# Mutating a nanobody against a thioredoxin family protein

The target is a thioredoxin family protein from Eubacteriales: MQSITNQEEVKEQIKAHDLVVVYFTGSACGACEVIKEKVENILAKYPKIKAIEVNGEKYPEVATSFEVYALPLMILFVQERESLRVGRNLDLREFEAKLVRYIKMM

The starting nanobody, numbered sequentially along its chain: QVQLQESGGGLVQAGGSLRLSCTTSGFTYTFDSYSWFRQAPGEEREFVGRILARSGDMKYADSVKGRFTISRDNAKNTFYLQMNSLKTEDTAVYYCAAIVLRVQRAYWGQGTQVTVSS

Predicted complex (target, then binder):
């Protein structure tokens, strides 16, 4: 995943790509690396999806600008609109199903 | 229910131009985007281009950039595909689509044949 450190660059990616996953993570979160690996494995199947990562501990102003108050959290943006957000209790199966549905529309 | 209908397809010489129309009717959803796709025999459906309803932002497949232009006429509930400098490779059935993101639905037309002869 591409690491991004400011809100305006995140917004630029959301505008530039029809499908964007933003993964908010933290350095002190051991489970975040396991979840990140699972997310990256899913997203590798779908080259149309732009995946970016934000360290929400190091850049809390970026996380709060997207109303992210707990880590990890993943947000899917579709054609500039937030579609789904998934917190610590991630159902990656439902997440992938929603991605596939949007990919088929595009 | 929501209906989309393409028109304007036909036979055209290579180098020529053609304008497709897609008229929307039925239940009044606010569509989030308007798209054109095409499908040649024995091939998968290919993205051609789309316009976002709110921002007007446009995106095109590399194979048609600079030759094809999407536009809208909201008063007529119609959007268009202007196809210029047509090539034999552009021969396909063209489909219009409109998307409502909130409910994850795409509404499709039945398709219109475009045949480009050399």
């Amino acid at each position: 995943m591409q690491s991004i450190t400011n809100q305006e660059e995140v917004k630029e990616q959301i505008k530039a790509h029809d499908l964007v996953v933003v993964y908010f993570t933290g350095s002190a979160c051991g489970a975040c690396e396991v979840i990140k690996e699972k997310v990256e494995n899913i997203l590798a199947k779908y080259p149309k999806i732009k995946a970016i990562e934000v360290n929400g501990e190091k850049y809390p102003e970026v996380a709060t600008s997207f109303e992210v108050y707990a880590l990890p959290l993943m947000i899917l943006f579709v054609q500039e609109r937030e579609s789904l957000r998934v917190g610590r209790n991630l159902d990656l199966r439902e997440f992938e199903a929603k991605l596939v549905r949007y990919i088929k529309m595009m | 229910q929501v209906q989309l209908q393409e028109s304007g397809g036909g036979l055209v010489q290579a180098g020529g131009s053609l304008r497709l129309s897609c008229t929307t009717s039925g239940f009044t959803y606010t569509f989030d985007s308007y798209s054109w796709f095409r499908q040649a025999p024995g091939e998968e459906r290919e993205f051609v281009g789309r316009i976002l309803a709110r921002s007007g932002d446009m995106k095109y497949a590399d194979s048609v950039k600079g030759r094809f232009t999407i536009s809208r006429d909201n008063a007529k509930n119609t959007f268009y595909l202007q196809m210029n400098s047509l090539k034999t490779e552009d021969t396909a059935v063209y489909y219009c689509a409109a998307i409502v993101l909130r409910v994850q639905r795409a509404y499709w037309g039945q398709g219109t044949q475009v045949t480009v002869s050399s």

All structures and binding effects described here are computed, and none has been tested in the lab.

1. What does R50K do in the nanobody's CDR2? Prediction: It scores above the start and becomes the working design. Lysine keeps arginine's salt bridge to target D18. Elsewhere, binder S55 gains a hydrogen bond to target E80 and binder K59 to the backbone of target K15, while binder F37 and A106 lose touch with target M106 and M105. Any advantage may lie in these surrounding shifts.

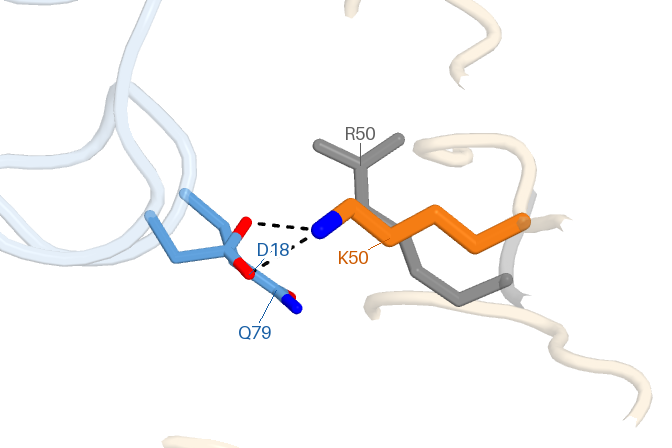
R50K beside target D18 and Q79, with the old side chain in gray, the new one in orange and target residues in blue. The close-ups each come from a single predicted structure, whose polar contacts are dashed; the text goes by what most predictions agree on, which may be fewer bonds.

2. How does Q104V in CDR3 fare? Prediction: The effect is strongly negative, so Q104 stays. Glutamine hydrogen-bonds to target R101 and lies against R101, Y102 and M105 on a target helix. Valine is shorter and its side chain cannot form that bond, a possible cause, but the variant cannot be placed reliably enough to check.

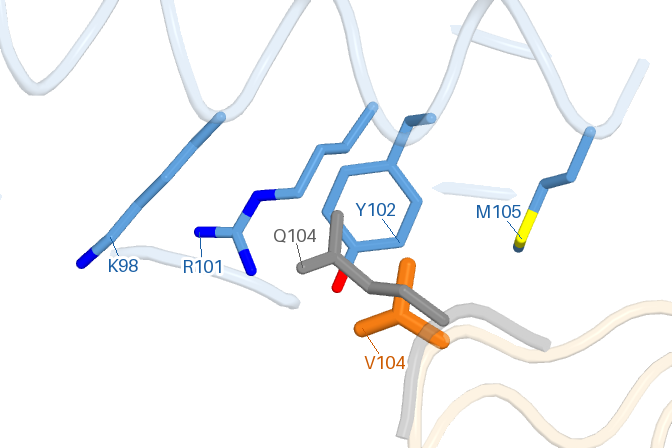
Q104V with target K98, R101, Y102 and M105.

3. What about D57N+Q104I? Prediction: The pair is expected to enhance affinity and is carried forward. In CDR2, D57 puts a negative charge near target E80, whereas neutral asparagine hydrogen-bonds to E80 and the backbone of target K15. Isoleucine gives up glutamine's hydrogen bond but covers target K98 as well as R101, Y102 and M105. Less repulsion and broader nonpolar contact are both plausible benefits, and this design cannot separate them.

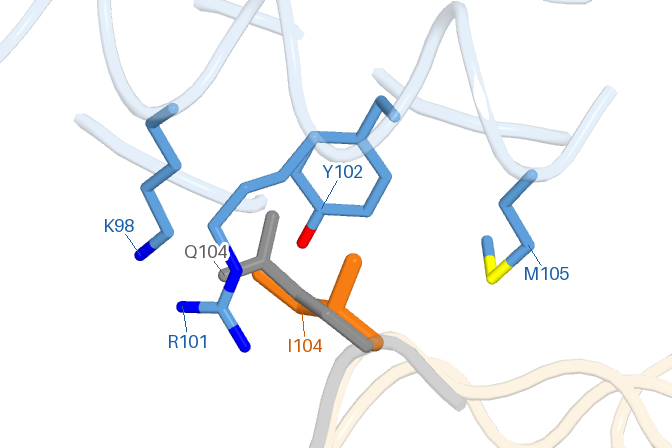
Q104I facing target K98, R101, Y102 and M105.

4. What happens with I104V? Prediction: It scores below the working design, which keeps I104. Valine still meets target R101, Y102 and M105 but no longer reaches K98. Both side chains are branched and hydrophobic, so isoleucine's extra carbon probably helps it span this stretch of helix.

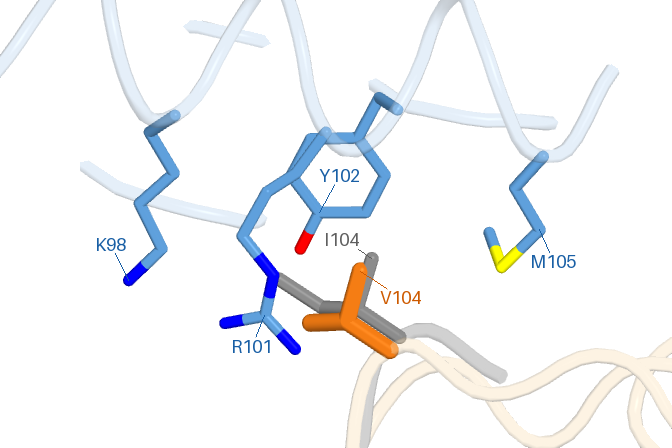
I104V alongside target K98, R101, Y102 and M105.

5. How does N57L compare? Prediction: It is inferior by the score and is set aside. Leucine rests against target K15, but asparagine's hydrogen bonds to the K15 backbone and target E80 disappear. Since leucine is also neutral, this site seems to reward hydrogen bonding beyond the mere absence of negative charge.

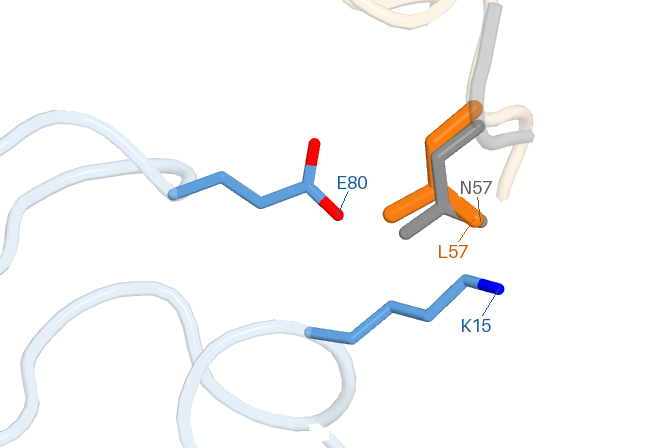
N57L near target K15 and E80.

6. What is the effect of V103W in CDR3? Prediction: The score is essentially unchanged, and V103 remains. Valine only grazes target R101, and the much larger tryptophan does the same. Added bulk probably counts for little where a side chain has so little target surface within reach.

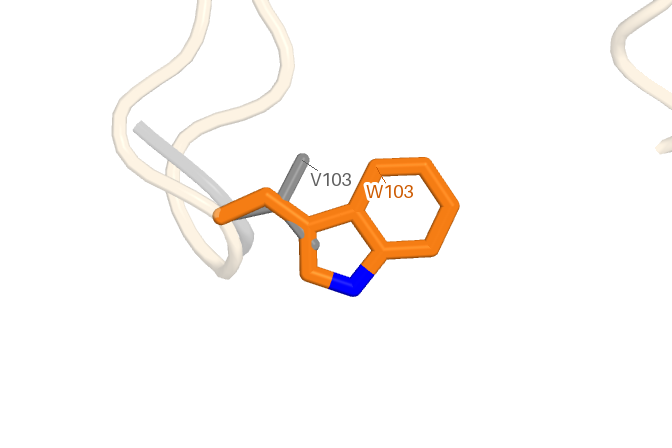
V103W, with no target residue close enough to be drawn.

7. And L52W in CDR2? Prediction: This mutation is predicted to destabilize the complex severely and is not kept. Leucine nestles against Q79 and E80 in a target loop. With tryptophan, no dependable binding arrangement emerges. Its large, rigid ring may not fit the space that leucine fills.

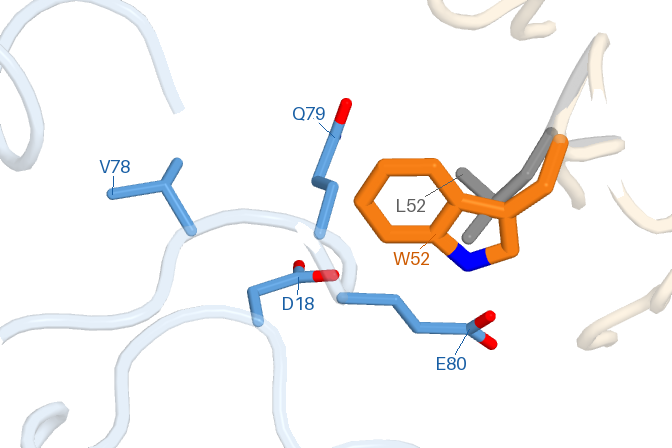
L52W overlaid on the earlier design's pose, with target D18, V78, Q79 and E80.

8. What comes of the CDR2 charge reversal R54E? Prediction: It scores below the working design, so R54 stays. Arginine sits close to the likewise positive target R81, and glutamate turns that encounter into a salt bridge. The exchange looks favorable, so these contacts do not explain the result.

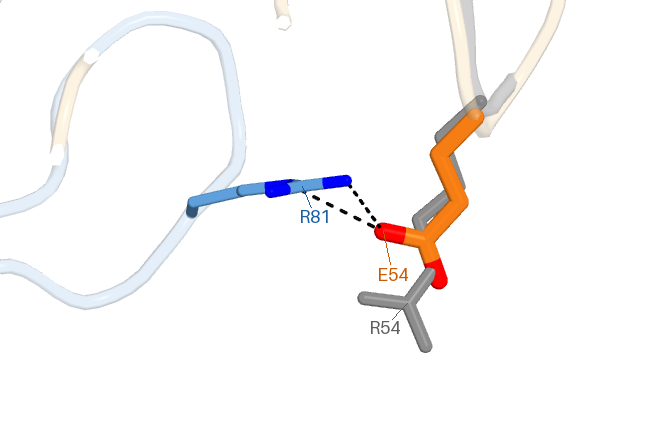
R54E next to target R81.

9. Where does R54M+I104N land? Prediction: It is far inferior by the score, and neither mutation is retained. Methionine removes the positive charge near target R81, while polar asparagine replaces the isoleucine lying across target K98, R101, Y102 and M105. The new contacts are too uncertain to describe. Losing that nonpolar coverage is a reasonable suspect, but R54M may share the blame.

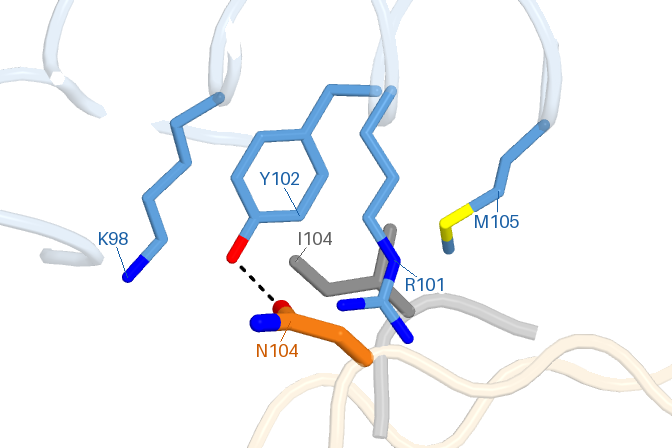
I104N with target K98, R101, Y102 and M105.

10. What does I104M do? Prediction: It scores about level with the working design, which retains isoleucine. Methionine touches target R101 and Y102 but misses K98 and M105, and binder K59 loses its contact with target A16, including a hydrogen bond to the backbone. A flexible hydrophobic chain appears acceptable here. Valine also misses K98 yet fares worse, so that contact alone cannot account for the ranking.

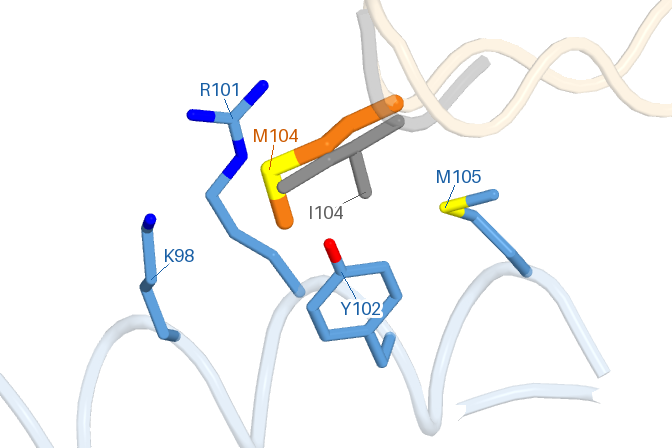
I104M beside target K98, R101, Y102 and M105.

11. How does the complex respond to S55I+I99R? Prediction: A large drop in affinity is expected, and the pair is discarded. In the working design, S55 in CDR2 hydrogen-bonds to target E80, and I99 in CDR3 leans on target M105. The variant has no trustworthy placement on the target. Removing the hydroxyl, bringing a charge to a nonpolar patch, or both could be responsible.

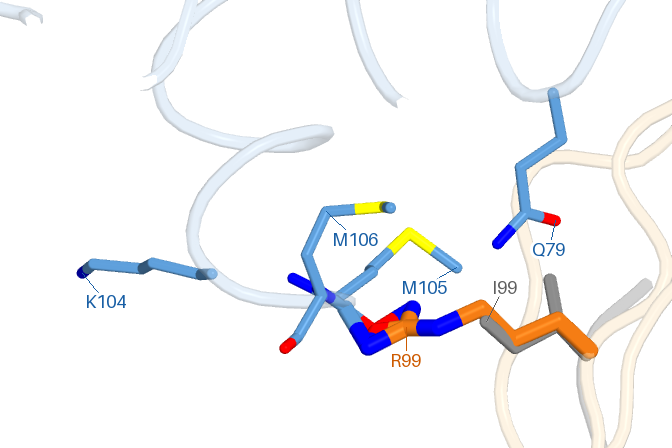
I99R among target Q79, K104, M105 and M106.

12. What follows from L101N+I104Y, both in CDR3? Prediction: The variant scores far below the working design, which stands. Binder L101 covers V78 and R81 on the target's strands, and binder I104 covers the helix from K98 to M105. Asparagine may be too polar for the first site, or tyrosine too bulky for the second. The modeled complex is too uncertain to tell.

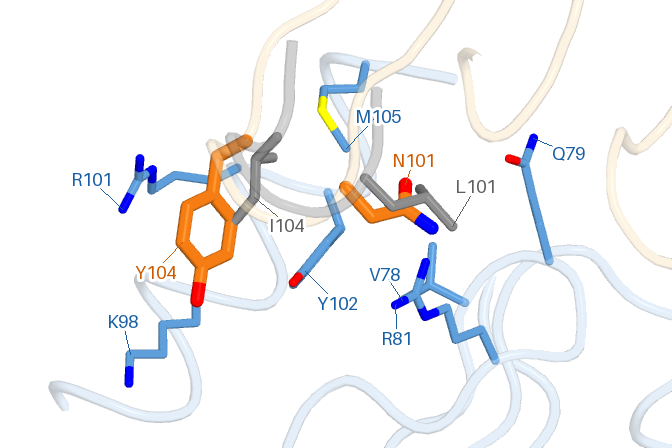
L101N+I104Y with target V78, Q79, R81, K98, R101, Y102 and M105.

13. What if K50R restores the starting residue? Prediction: The effect is positive, and this becomes the working design. The salt bridge to target D18 persists. The backbone of binder V103 gains a hydrogen bond to target R101, while binder K59 loses its hydrogen bond and packing with target A16. Lysine leads in design 1, before D57N+Q104I, so the preference between these cations seems to depend on the rest of the interface.

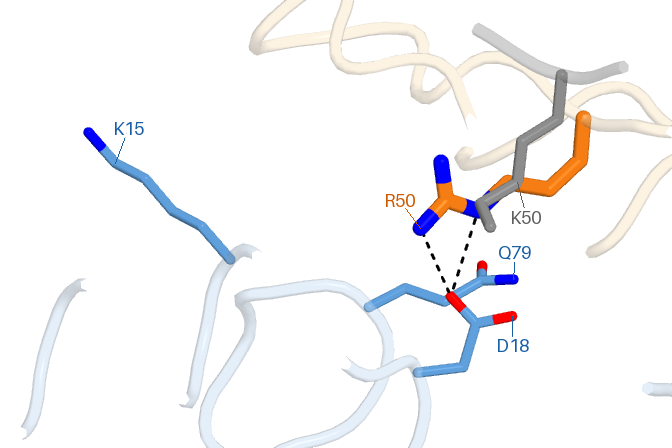
K50R near target K15, D18 and Q79.

14. How does S33D+R50S fare? Prediction: It is predicted to destabilize the complex greatly and is dropped. Binder S33 in CDR1 hydrogen-bonds to target Q79, and binder R50 pairs with target D18. The mutations remove D18's positive partner and introduce an acid near an already acidic region. Either could hurt, but no reliable structure is available to show how.

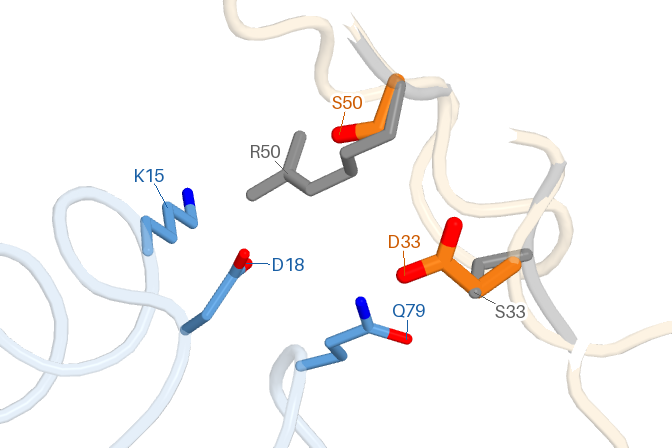
S33D+R50S overlaid on the earlier design's pose, with target K15, D18 and Q79.

15. What does R54E do now that binder position 50 is arginine? Prediction: The effect is roughly neutral, and R54 is kept. Glutamate again replaces the like-charge pairing with a salt bridge to target R81, while binder I99 loses contact with target M106. In neither background does this bridge bring a better score.

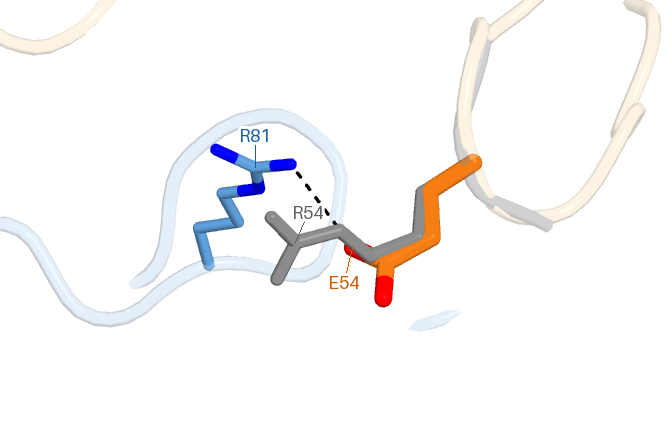
R54E and target R81.

16. What is the result of S33Q+N57M? Prediction: It scores far below the working design and is not adopted. Glutamine keeps serine's hydrogen bond to target Q79 and adds another to the backbone of target M105. Methionine, however, finds no stable partner, forfeiting asparagine's bonds to target K15 and E80. Binder L52 and S55 also lose E80, and binder I99 loses target M106, although binder L101 gains contact with Q79 and the I104 backbone bonds to target R101. A loosened CDR2 may outweigh the gains, but neither mutation is tested alone.

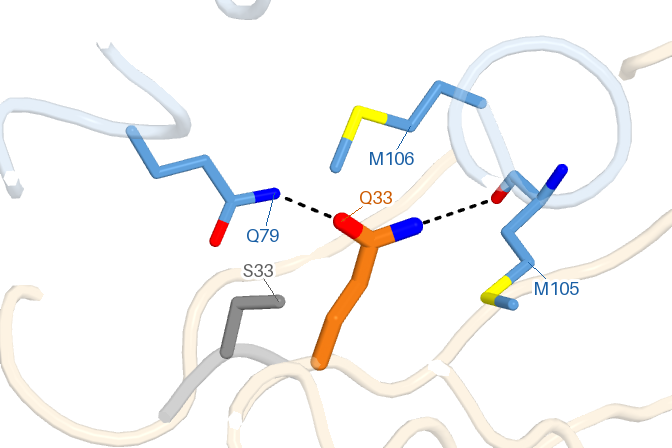
S33Q with target Q79, M105 and M106.

The best overall is design 13. It differs from the start only by D57N+Q104I, scores far above it and has a confidently modeled interface. Its sequence is: QVQLQESGGGLVQAGGSLRLSCTTSGFTYTFDSYSWFRQAPGEEREFVGRILARSGNMKYADSVKGRFTISRDNAKNTFYLQMNSLKTEDTAVYYCAAIVLRVIRAYWGQGTQVTVSS

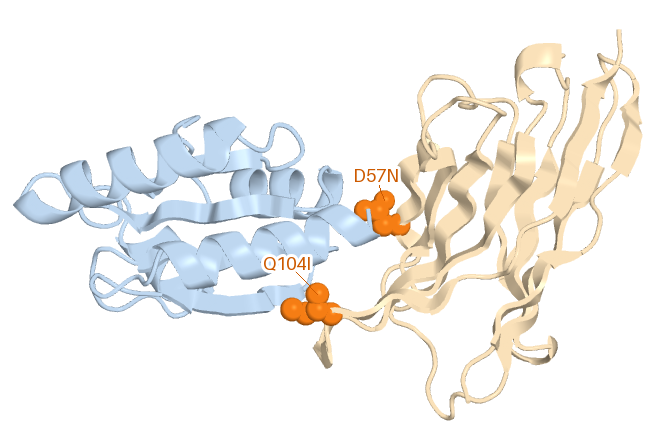
The whole final complex, with the target in pale blue, the binder in pale orange and the side chains that differ from the start as orange spheres.

Around the target's polar loops, the predictions favor a binder that supplies hydrogen bonds and selected opposite charges. Binder N57 links target E80 and the K15 backbone, while binder S55 and S33 bond to target E80 and Q79. Binder position 50 offers a cation to target D18, preferably arginine in the final background, and binder L52 fits against target Q79 and E80. Binder D32 pairs with target R81, though it is never varied.

Along the target's helix and strands, the predictions favor medium-sized hydrophobic side chains. Isoleucine at binder position 104 spans target K98, R101, Y102 and M105, and methionine scores similarly. Binder I99 covers target M105 and M106, and binder L101 covers target V78, R81 and Y102. The evidence for these last two, as for S33 and S55, comes only from paired mutations.

The predictions argue against tryptophan at binder position 52, valine at 104 and a hydrophobic replacement for N57. They give no reason to enlarge binder V103 or to add a salt bridge from binder position 54, however attractive that bridge looks in isolation.